Biochemist: How does a binder grip a surface that mixes broad tryptophan rings with positively charged arginines? The rings invite nonpolar packing, while the charges need water or polar partners. That is the problem posed by this site on a HEAT repeat protein from Actinomycetes, and our candidate is a 90-residue minibinder.

The target sequence is: MTPSSPTAPPAGAHPRVLLAAAAAAFGEDAVVDWCCRLVGERERPDDPDLRWLGGSEDWPGYWCRVWGCRGLLYVWPPGEAGRGRTVDVVGQALRDEHWRVREMGLKVARARVLADLTGTVARLREDPNARVRAAAERALVALAAVDGPAD

The starting binder is: SEKLKELEKRAKELEKEVVKENKKDLKDQVKEYKKQKKEILEKYAPSEGDEEGRKEKRRELKDLSIDMQYDLTSLAWDYELDLEEVAALL

Structure prediction before any mutation:
Amino acid sequence: MTPSSPTAPPAGAHPRVLLAAAAAAFGEDAVVDWCCRLVGERERPDDPDLRWLGGSEDWPGYWCRVWGCRGLLYVWPPGEAGRGRTVDVVGQALRDEHWRVREMGLKVARARVLADLTGTVARLREDPNARVRAAAERALVALAAVDGPAD
Amino acid sequence: SEKLKELEKRAKELEKEVVKENKKDLKDQVKEYKKQKKEILEKYAPSEGDEEGRKEKRRELKDLSIDMQYDLTSLAWDYELDLEEVAALL
């Protein structure tokens, strides 16, 4: 029996390393699709092992949405193709029932400077969860800096 | 030059302030988890003789452990601290 190519990502590696390895193994477009589907709660039987995203099957179900959303910090559709879907998915994360998913959505909105989501981000300043409120403030600072007229 | 030395001094001072603030944030997070653990233990103390109570307690403690594991790991990565530095704050 011949060992296959790497079948599992390095344990404990930073998500940046994990997502780069997943993109190399499965293709970046496939990993983006996978991350988006995890936020929408549409896992498939043939999806890769969650360890490629730093996740675990043993954790409560909402963590899949967290890891899918976190993946979007490190993989993203090239150019404008697919951008609308990923922005919509991040918007969905910002409205999730679980505060950890909302907080992760704010981190993505900040890092990717998703100006289309500014209104939703602004409403999260009133979120019942203190960490979500703090993440919303940080995202708004980033969004306000680029929300003006095009230069 | 003298301007370069001044900029290097200021950068070093800012780096120390950031490290101090990051370590404080980690300590505060650990303190919060210890508080939540204590609250869970107190919540279920009357139910220790009850299998349903013990099961619920274990579930909540597992959820808290998951939260702590995720948060401390994420903060360590964000703050560029190694595991030894994180352990020293516990």

Structural biologist: The structures and effects we discuss are all computed predictions, untested by experiment. Each variant is compared with the baseline, the best design up to that point.

Biochemist: Start with D67P, Y70F and D71S. On the binder's second helix, Asp67 pairs with target Arg100, Tyr70 rests on target Trp59 and Trp63, and Asp71 pairs with target Arg100 and Arg131. Briefly, what happens to binding?

Structural biologist: They are predicted to impair it, and no reliable pose emerges. Losing two acids and putting proline in a helix could both hurt, but their effects can't be separated.

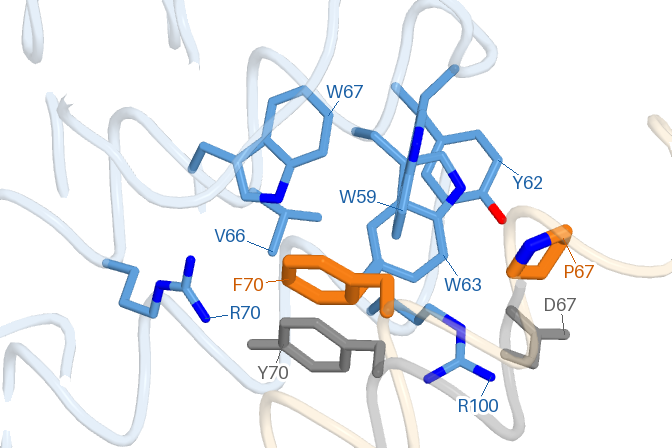
Y70F and D67P near target Trp59, Trp63 and Arg100, with old side chains gray, new ones orange and target residues blue. The close-ups each come from a single predicted structure, whose polar contacts are dashed; some don't hold up in repeat predictions, and the text doesn't count them.

Biochemist: Assume D63V is introduced, where binder Asp63 grazes target Pro60. Is binding predicted to drop?

Structural biologist: Yes, and the placement becomes uncertain. So faint a contact explains little, though valine's branched side chain may suit the helix poorly.

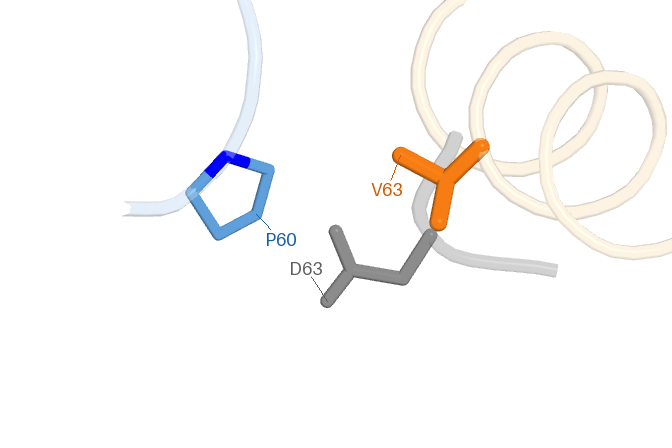
D63V beside target Pro60.

Biochemist: Y70N replaces the ring on target Trp59 and Trp63, and L81M a residue with no steady contact. Does this variant bind more tightly or more loosely?

Structural biologist: Much more loosely, by prediction, with no dependable pose. Perhaps nothing makes up for the lost aromatic packing.

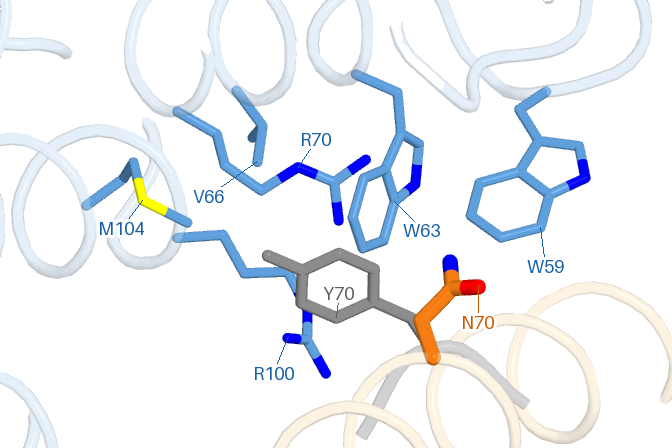
Y70N laid onto the earlier pose, near target Trp59, Trp63 and Arg70.

Biochemist: Evaluate E21K with D63S. Binder Glu21, in the first helix, has no stable partner, and Asp63 only brushes target Pro60.

Structural biologist: Predicted affinity increases, making this the baseline. Neither new residue holds a target contact, so contacts don't explain the gain, and neither can take the credit alone.

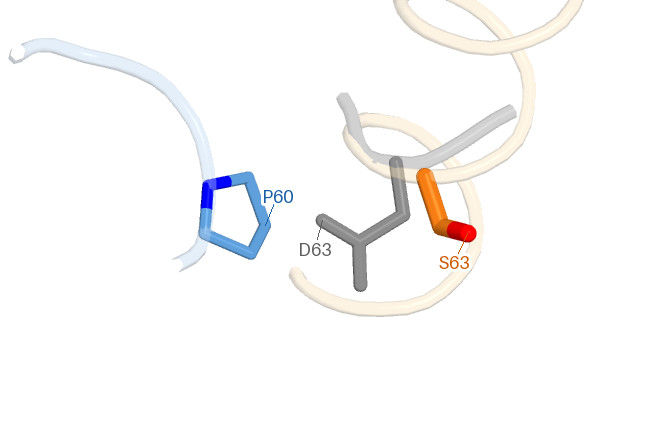
D63S beside target Pro60.

Biochemist: N22Y changes another first-helix residue without a steady contact. Is it worse than the baseline?

Structural biologist: Yes, it's predicted to be far worse, with no trustworthy pose. The interface offers no explanation; the ring might disturb the binder's own packing.

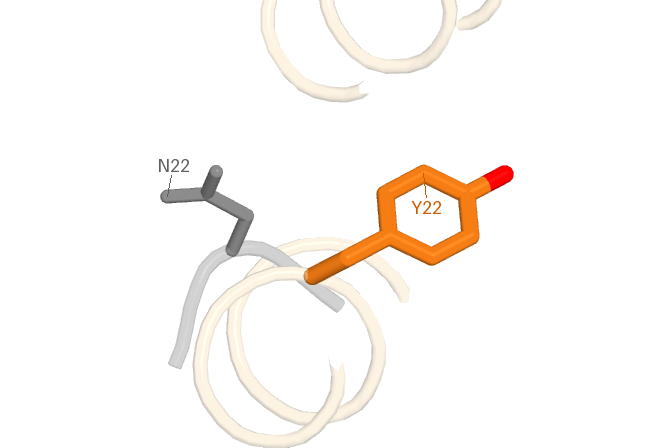
N22Y laid onto the earlier pose, with no target residue close enough to draw.

Biochemist: Take Y70N, S74I and L81M. Binder Tyr70 lies on target Trp59 and Trp63, while Ser74 and Leu81 make no lasting contact. Their effect, briefly?

Structural biologist: A large predicted improvement, and all three enter the baseline. Binder Ile74 packs against target Trp63, Trp67, Arg70 and Met104. Binder Asn70 retains both tryptophan contacts and hydrogen-bonds to target Trp67, while Met81 stays unengaged. The pose shifts: binder Ile66 and Gln69 lose tryptophan contacts, binder Lys62 pairs with target Asp58, and binder Asp67 hydrogen-bonds to target Tyr62.

Since Y70N with L81M fares badly earlier, I suspect isoleucine supplies a nonpolar anchor, although this variant also carries E21K and D63S.

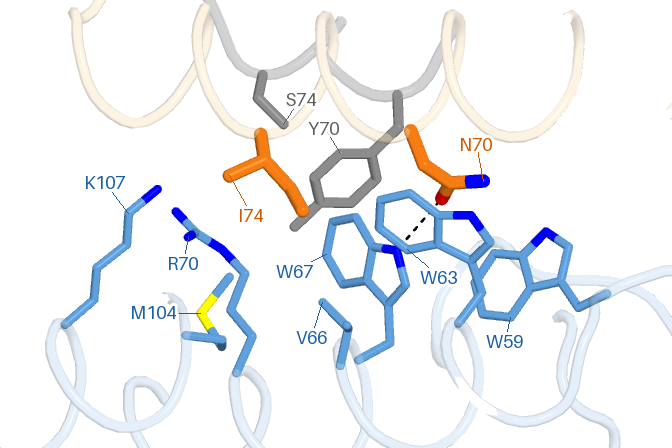
Y70N and S74I among target Trp59, Trp63, Trp67, Arg70 and Met104.

Biochemist: Assume D25K, where first-helix Asp25 forms a salt bridge with target Arg131. Would predicted binding fall?

Structural biologist: It would. Lys25 finds no steady partner, and reversing the charge probably trades attraction to the arginine for repulsion.

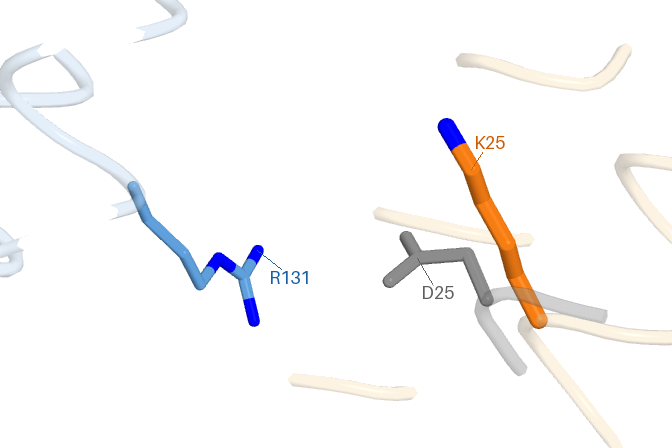
D25K near target Arg131.

Biochemist: I74A replaces the side chain touching target Trp63, Trp67, Arg70 and Met104. Tighter or looser?

Structural biologist: Looser, in the prediction. Binder Ala74 only skims target Arg70. Binder Ile66 regains target Trp59, but Asn70 loses it, and the bridge to target Asp58 goes. This single replacement supports isoleucine's role: a methyl group seems too small to fill the patch.

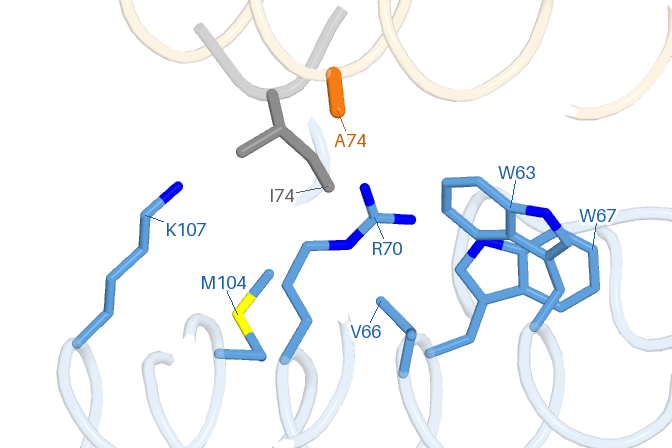
I74A facing target Trp63, Trp67, Arg70 and Met104.

Biochemist: Evaluate I74Y, at that same patch.

Structural biologist: Computed affinity decreases sharply, and no convincing pose remains. Tyrosine's long, rigid ring may not fit. Taken with alanine, that suggests a preference for intermediate nonpolar bulk.

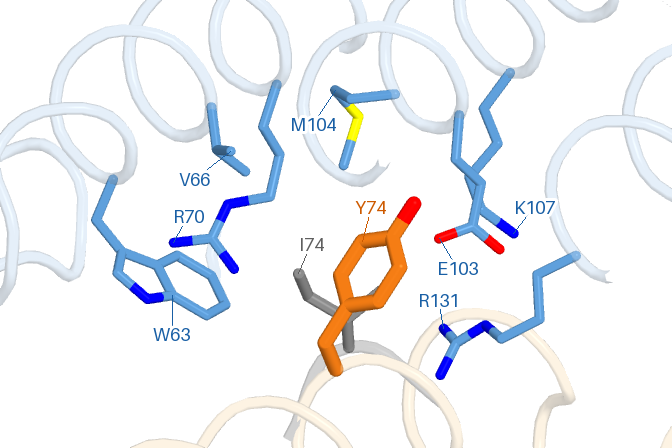
I74Y near target Trp63, Arg70, Met104 and Lys107.

Biochemist: Now D71N with W77V. Binder Asp71 touches target Trp63 and pairs with Arg100; binder Trp77 covers target Ala13, His14, Pro15 and Trp67. Is this variant worse?

Structural biologist: Yes, far worse by prediction, and it docks differently. Binder Asn71 lies on target Trp59, and Val77 on target Pro15 and Arg70. Losing the charge, the broad ring or both may unseat the helix.

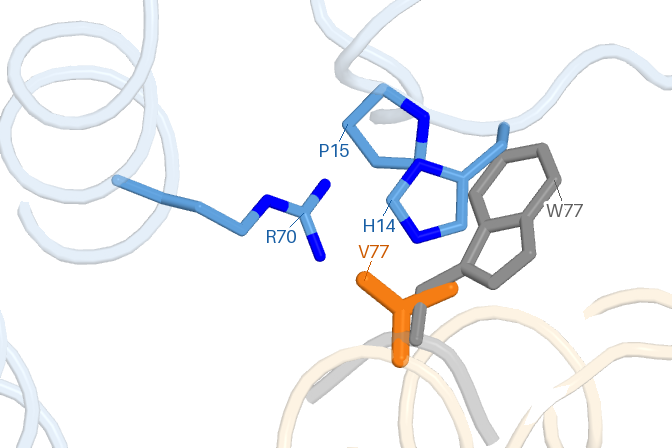
W77V near target His14, Pro15 and Arg70, with the old binder laid onto the new pose.

Biochemist: Consider Q29L, N70L and D71A. Binder Gln29 grazes target Arg131, Asn70 sits on the tryptophans and bonds to target Trp67, and Asp71 pairs with target Arg100. In brief?

Structural biologist: They severely impair predicted binding, leaving the pose unresolved. Nonpolar side chains can supply neither that hydrogen bond nor the salt bridge, which is a plausible cause.

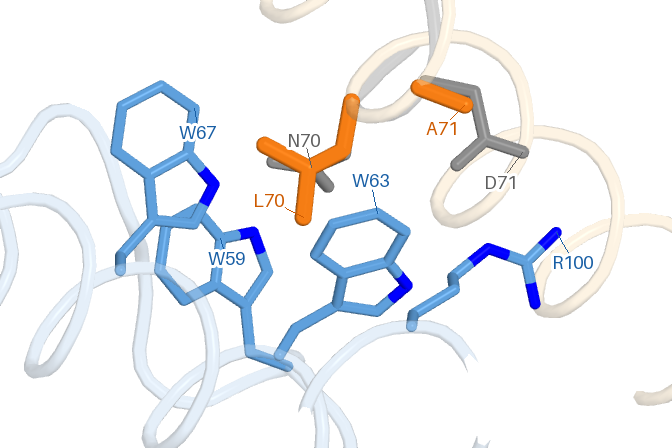
N70L and D71A laid onto the earlier pose, near target Trp59, Trp63, Trp67 and Arg100.

Biochemist: Suppose I66L, N70M and W77Y. Binder Ile66 touches target Pro60, Asn70 the three tryptophans, and Trp77 the stretch around target His14. Is a drop expected?

Structural biologist: Yes, a large one, with no reliable placement. Methionine cannot reproduce asparagine's hydrogen bond and tyrosine offers less surface than tryptophan, but the blame can't be assigned.

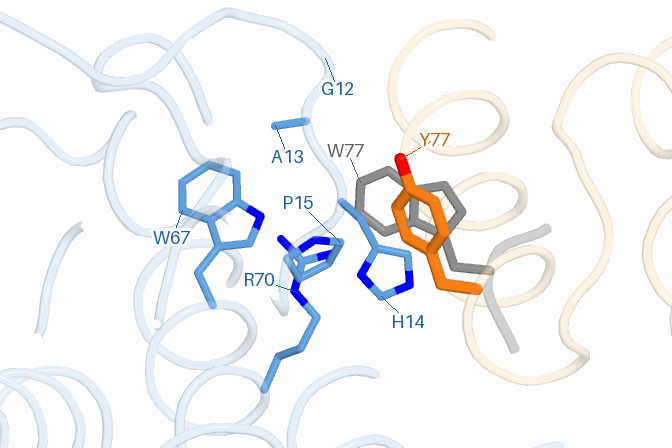
W77Y near target Ala13, His14, Pro15 and Trp67.

Biochemist: What about N70Q, L75W and W77M? Binder Asn70 and Trp77 have those same partners, and Leu75 just reaches target Arg131. Stronger or weaker binding?

Structural biologist: Much weaker, as modelled. Yet binder Gln70 keeps the hydrogen bond, Trp75 packs on target Arg131, and Met77 meets target His14, Pro15, Arg70 and Tyr74. Binder Ile66 moves from target Pro60 to Trp59, and the bridge to target Asp58 disappears. The new contacts may come at the cost of fit farther along the helix.

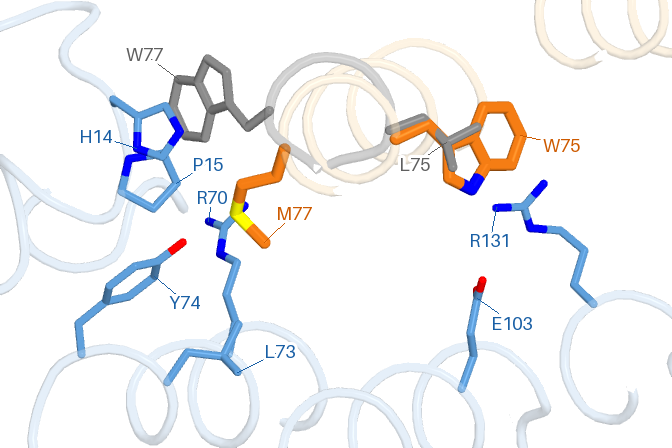
W77M and L75W near target His14, Pro15, Arg70, Tyr74 and Arg131.

Biochemist: Assess E80M. Binder Glu80, on the second helix, has no consistent target contact.

Structural biologist: Predicted affinity rises, and it joins the baseline. Met80 only brushes target His14, but binder Asp82 gains salt bridges to target Arg110 and Arg138. The benefit may therefore be indirect, and it comes despite binder Lys21 now lying near the like-charged Arg138.

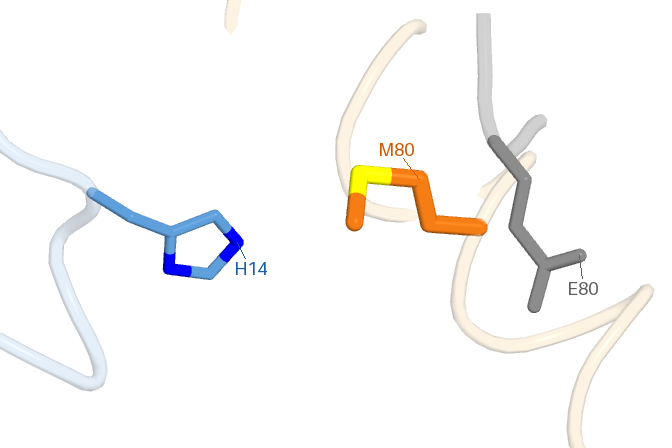
E80M beside target His14.

Biochemist: Next, D67E, T73V and W77Y. Binder Asp67 hydrogen-bonds to target Tyr62 and Trp63 and pairs with Arg100. Binder Thr73 touches target Trp67, and Trp77 lies on target His14 and Pro15. Is the variant worse?

Structural biologist: Yes, much worse in the prediction, without a credible pose. Glutamate keeps the charge but may overreach that polar network. The other two replacements could matter as much.

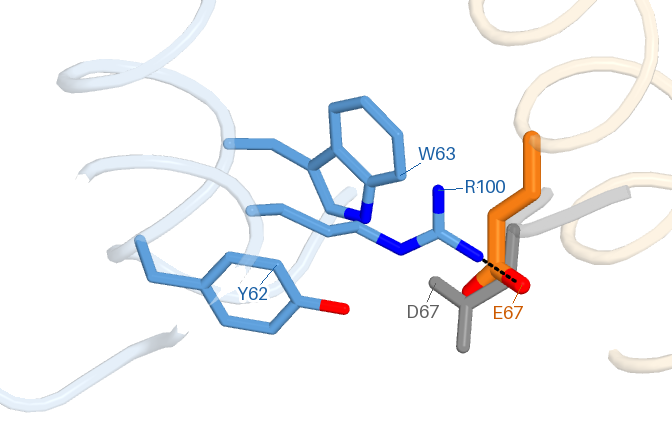
D67E near target Tyr62, Trp63 and Arg100.

Biochemist: N70Y, I74S and W77D change the binder residues on the target's tryptophans, Met104, His14 and Pro15. The short answer?

Structural biologist: Predicted binding is greatly impaired, and the pose is uncertain. Two starting residues return, but without Trp77 beside them. Making positions 74 and 77 small and polar probably removes too much packing.

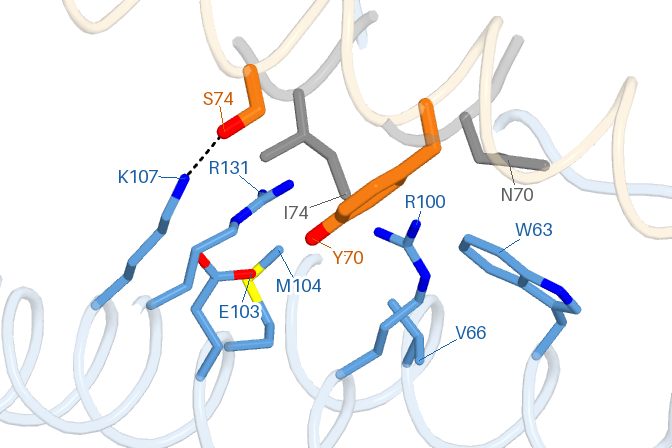
N70Y and I74S near target Trp63, Arg100 and Met104.

Biochemist: Assume E85I, where binder Glu85 pairs with target Arg110. Does predicted binding drop?

Structural biologist: It does. Ile85 makes no steady contact, and binder Asp82 loses both its bridges. The two acids appear to hold this end of the helix together against the arginines.

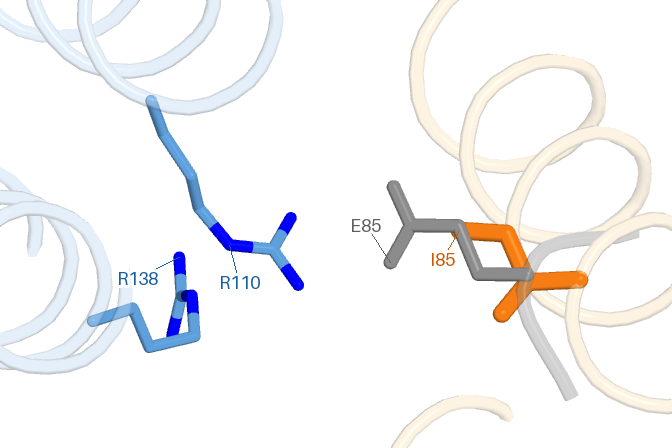
E85I near target Arg110 and Arg138.

Biochemist: Take K21N, M80L and E85M. Binder Lys21 is near target Arg138, Met80 grazes target His14, and Glu85 pairs with target Arg110. More tightly bound or less?

Structural biologist: Less tightly, the prediction says. Binder Leu80 still grazes target His14, Asn21 and Met85 have no stable partners, and Asp82 loses target Arg138. As with E85I, the missing acid may be the cost, outweighing any relief from repulsion.

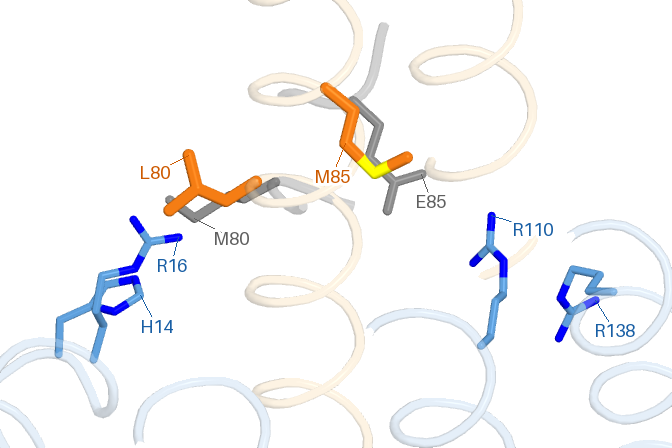
M80L and E85M near target His14, Arg110 and Arg138.

Biochemist: Which design comes out best overall?

Structural biologist: The one carrying E21K, D63S, Y70N, S74I, E80M and L81M. It is predicted to bind far better than the start, with a confidently modelled interface.

Its sequence is: SEKLKELEKRAKELEKEVVKKNKKDLKDQVKEYKKQKKEILEKYAPSEGDEEGRKEKRRELKSLSIDMQNDLTILAWDYMMDLEEVAALL

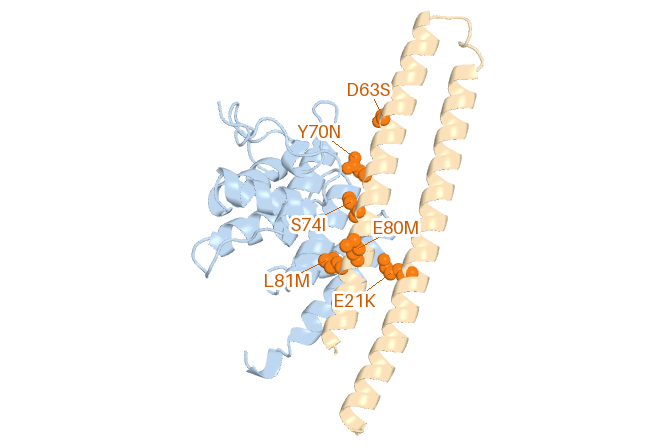
The final complex, with the target pale blue, the binder pale orange and side chains that differ from the start as orange spheres.

Biochemist: So what does this target want from a binder?

Structural biologist: The predictions favor a helix with a snug nonpolar center flanked by acids. Binder position 74 has the clearest preference: isoleucine, rather than alanine or tyrosine, against target Trp63, Trp67 and Met104. Alongside it they favor a small amide at 70, bonding to target Trp67, and tryptophan at 77 over target His14 and Pro15, though those two are only changed in combinations. Binder Ile66 and Thr73 add packing, and Lys62 pairs with target Asp58.

Acids match the target's positive charges: binder Asp67 and Asp71 meet Arg100, Asp78 meets Arg70 and Lys107, Asp82 meets Arg110 and Arg138, and Glu85 meets Arg110. Position 80, by contrast, does better with methionine than glutamate. The predictions argue against reversing the charge at 25, making 85 nonpolar, placing tyrosine at 22 or valine at 63, and adding contacts at the expense of the helix's overall fit.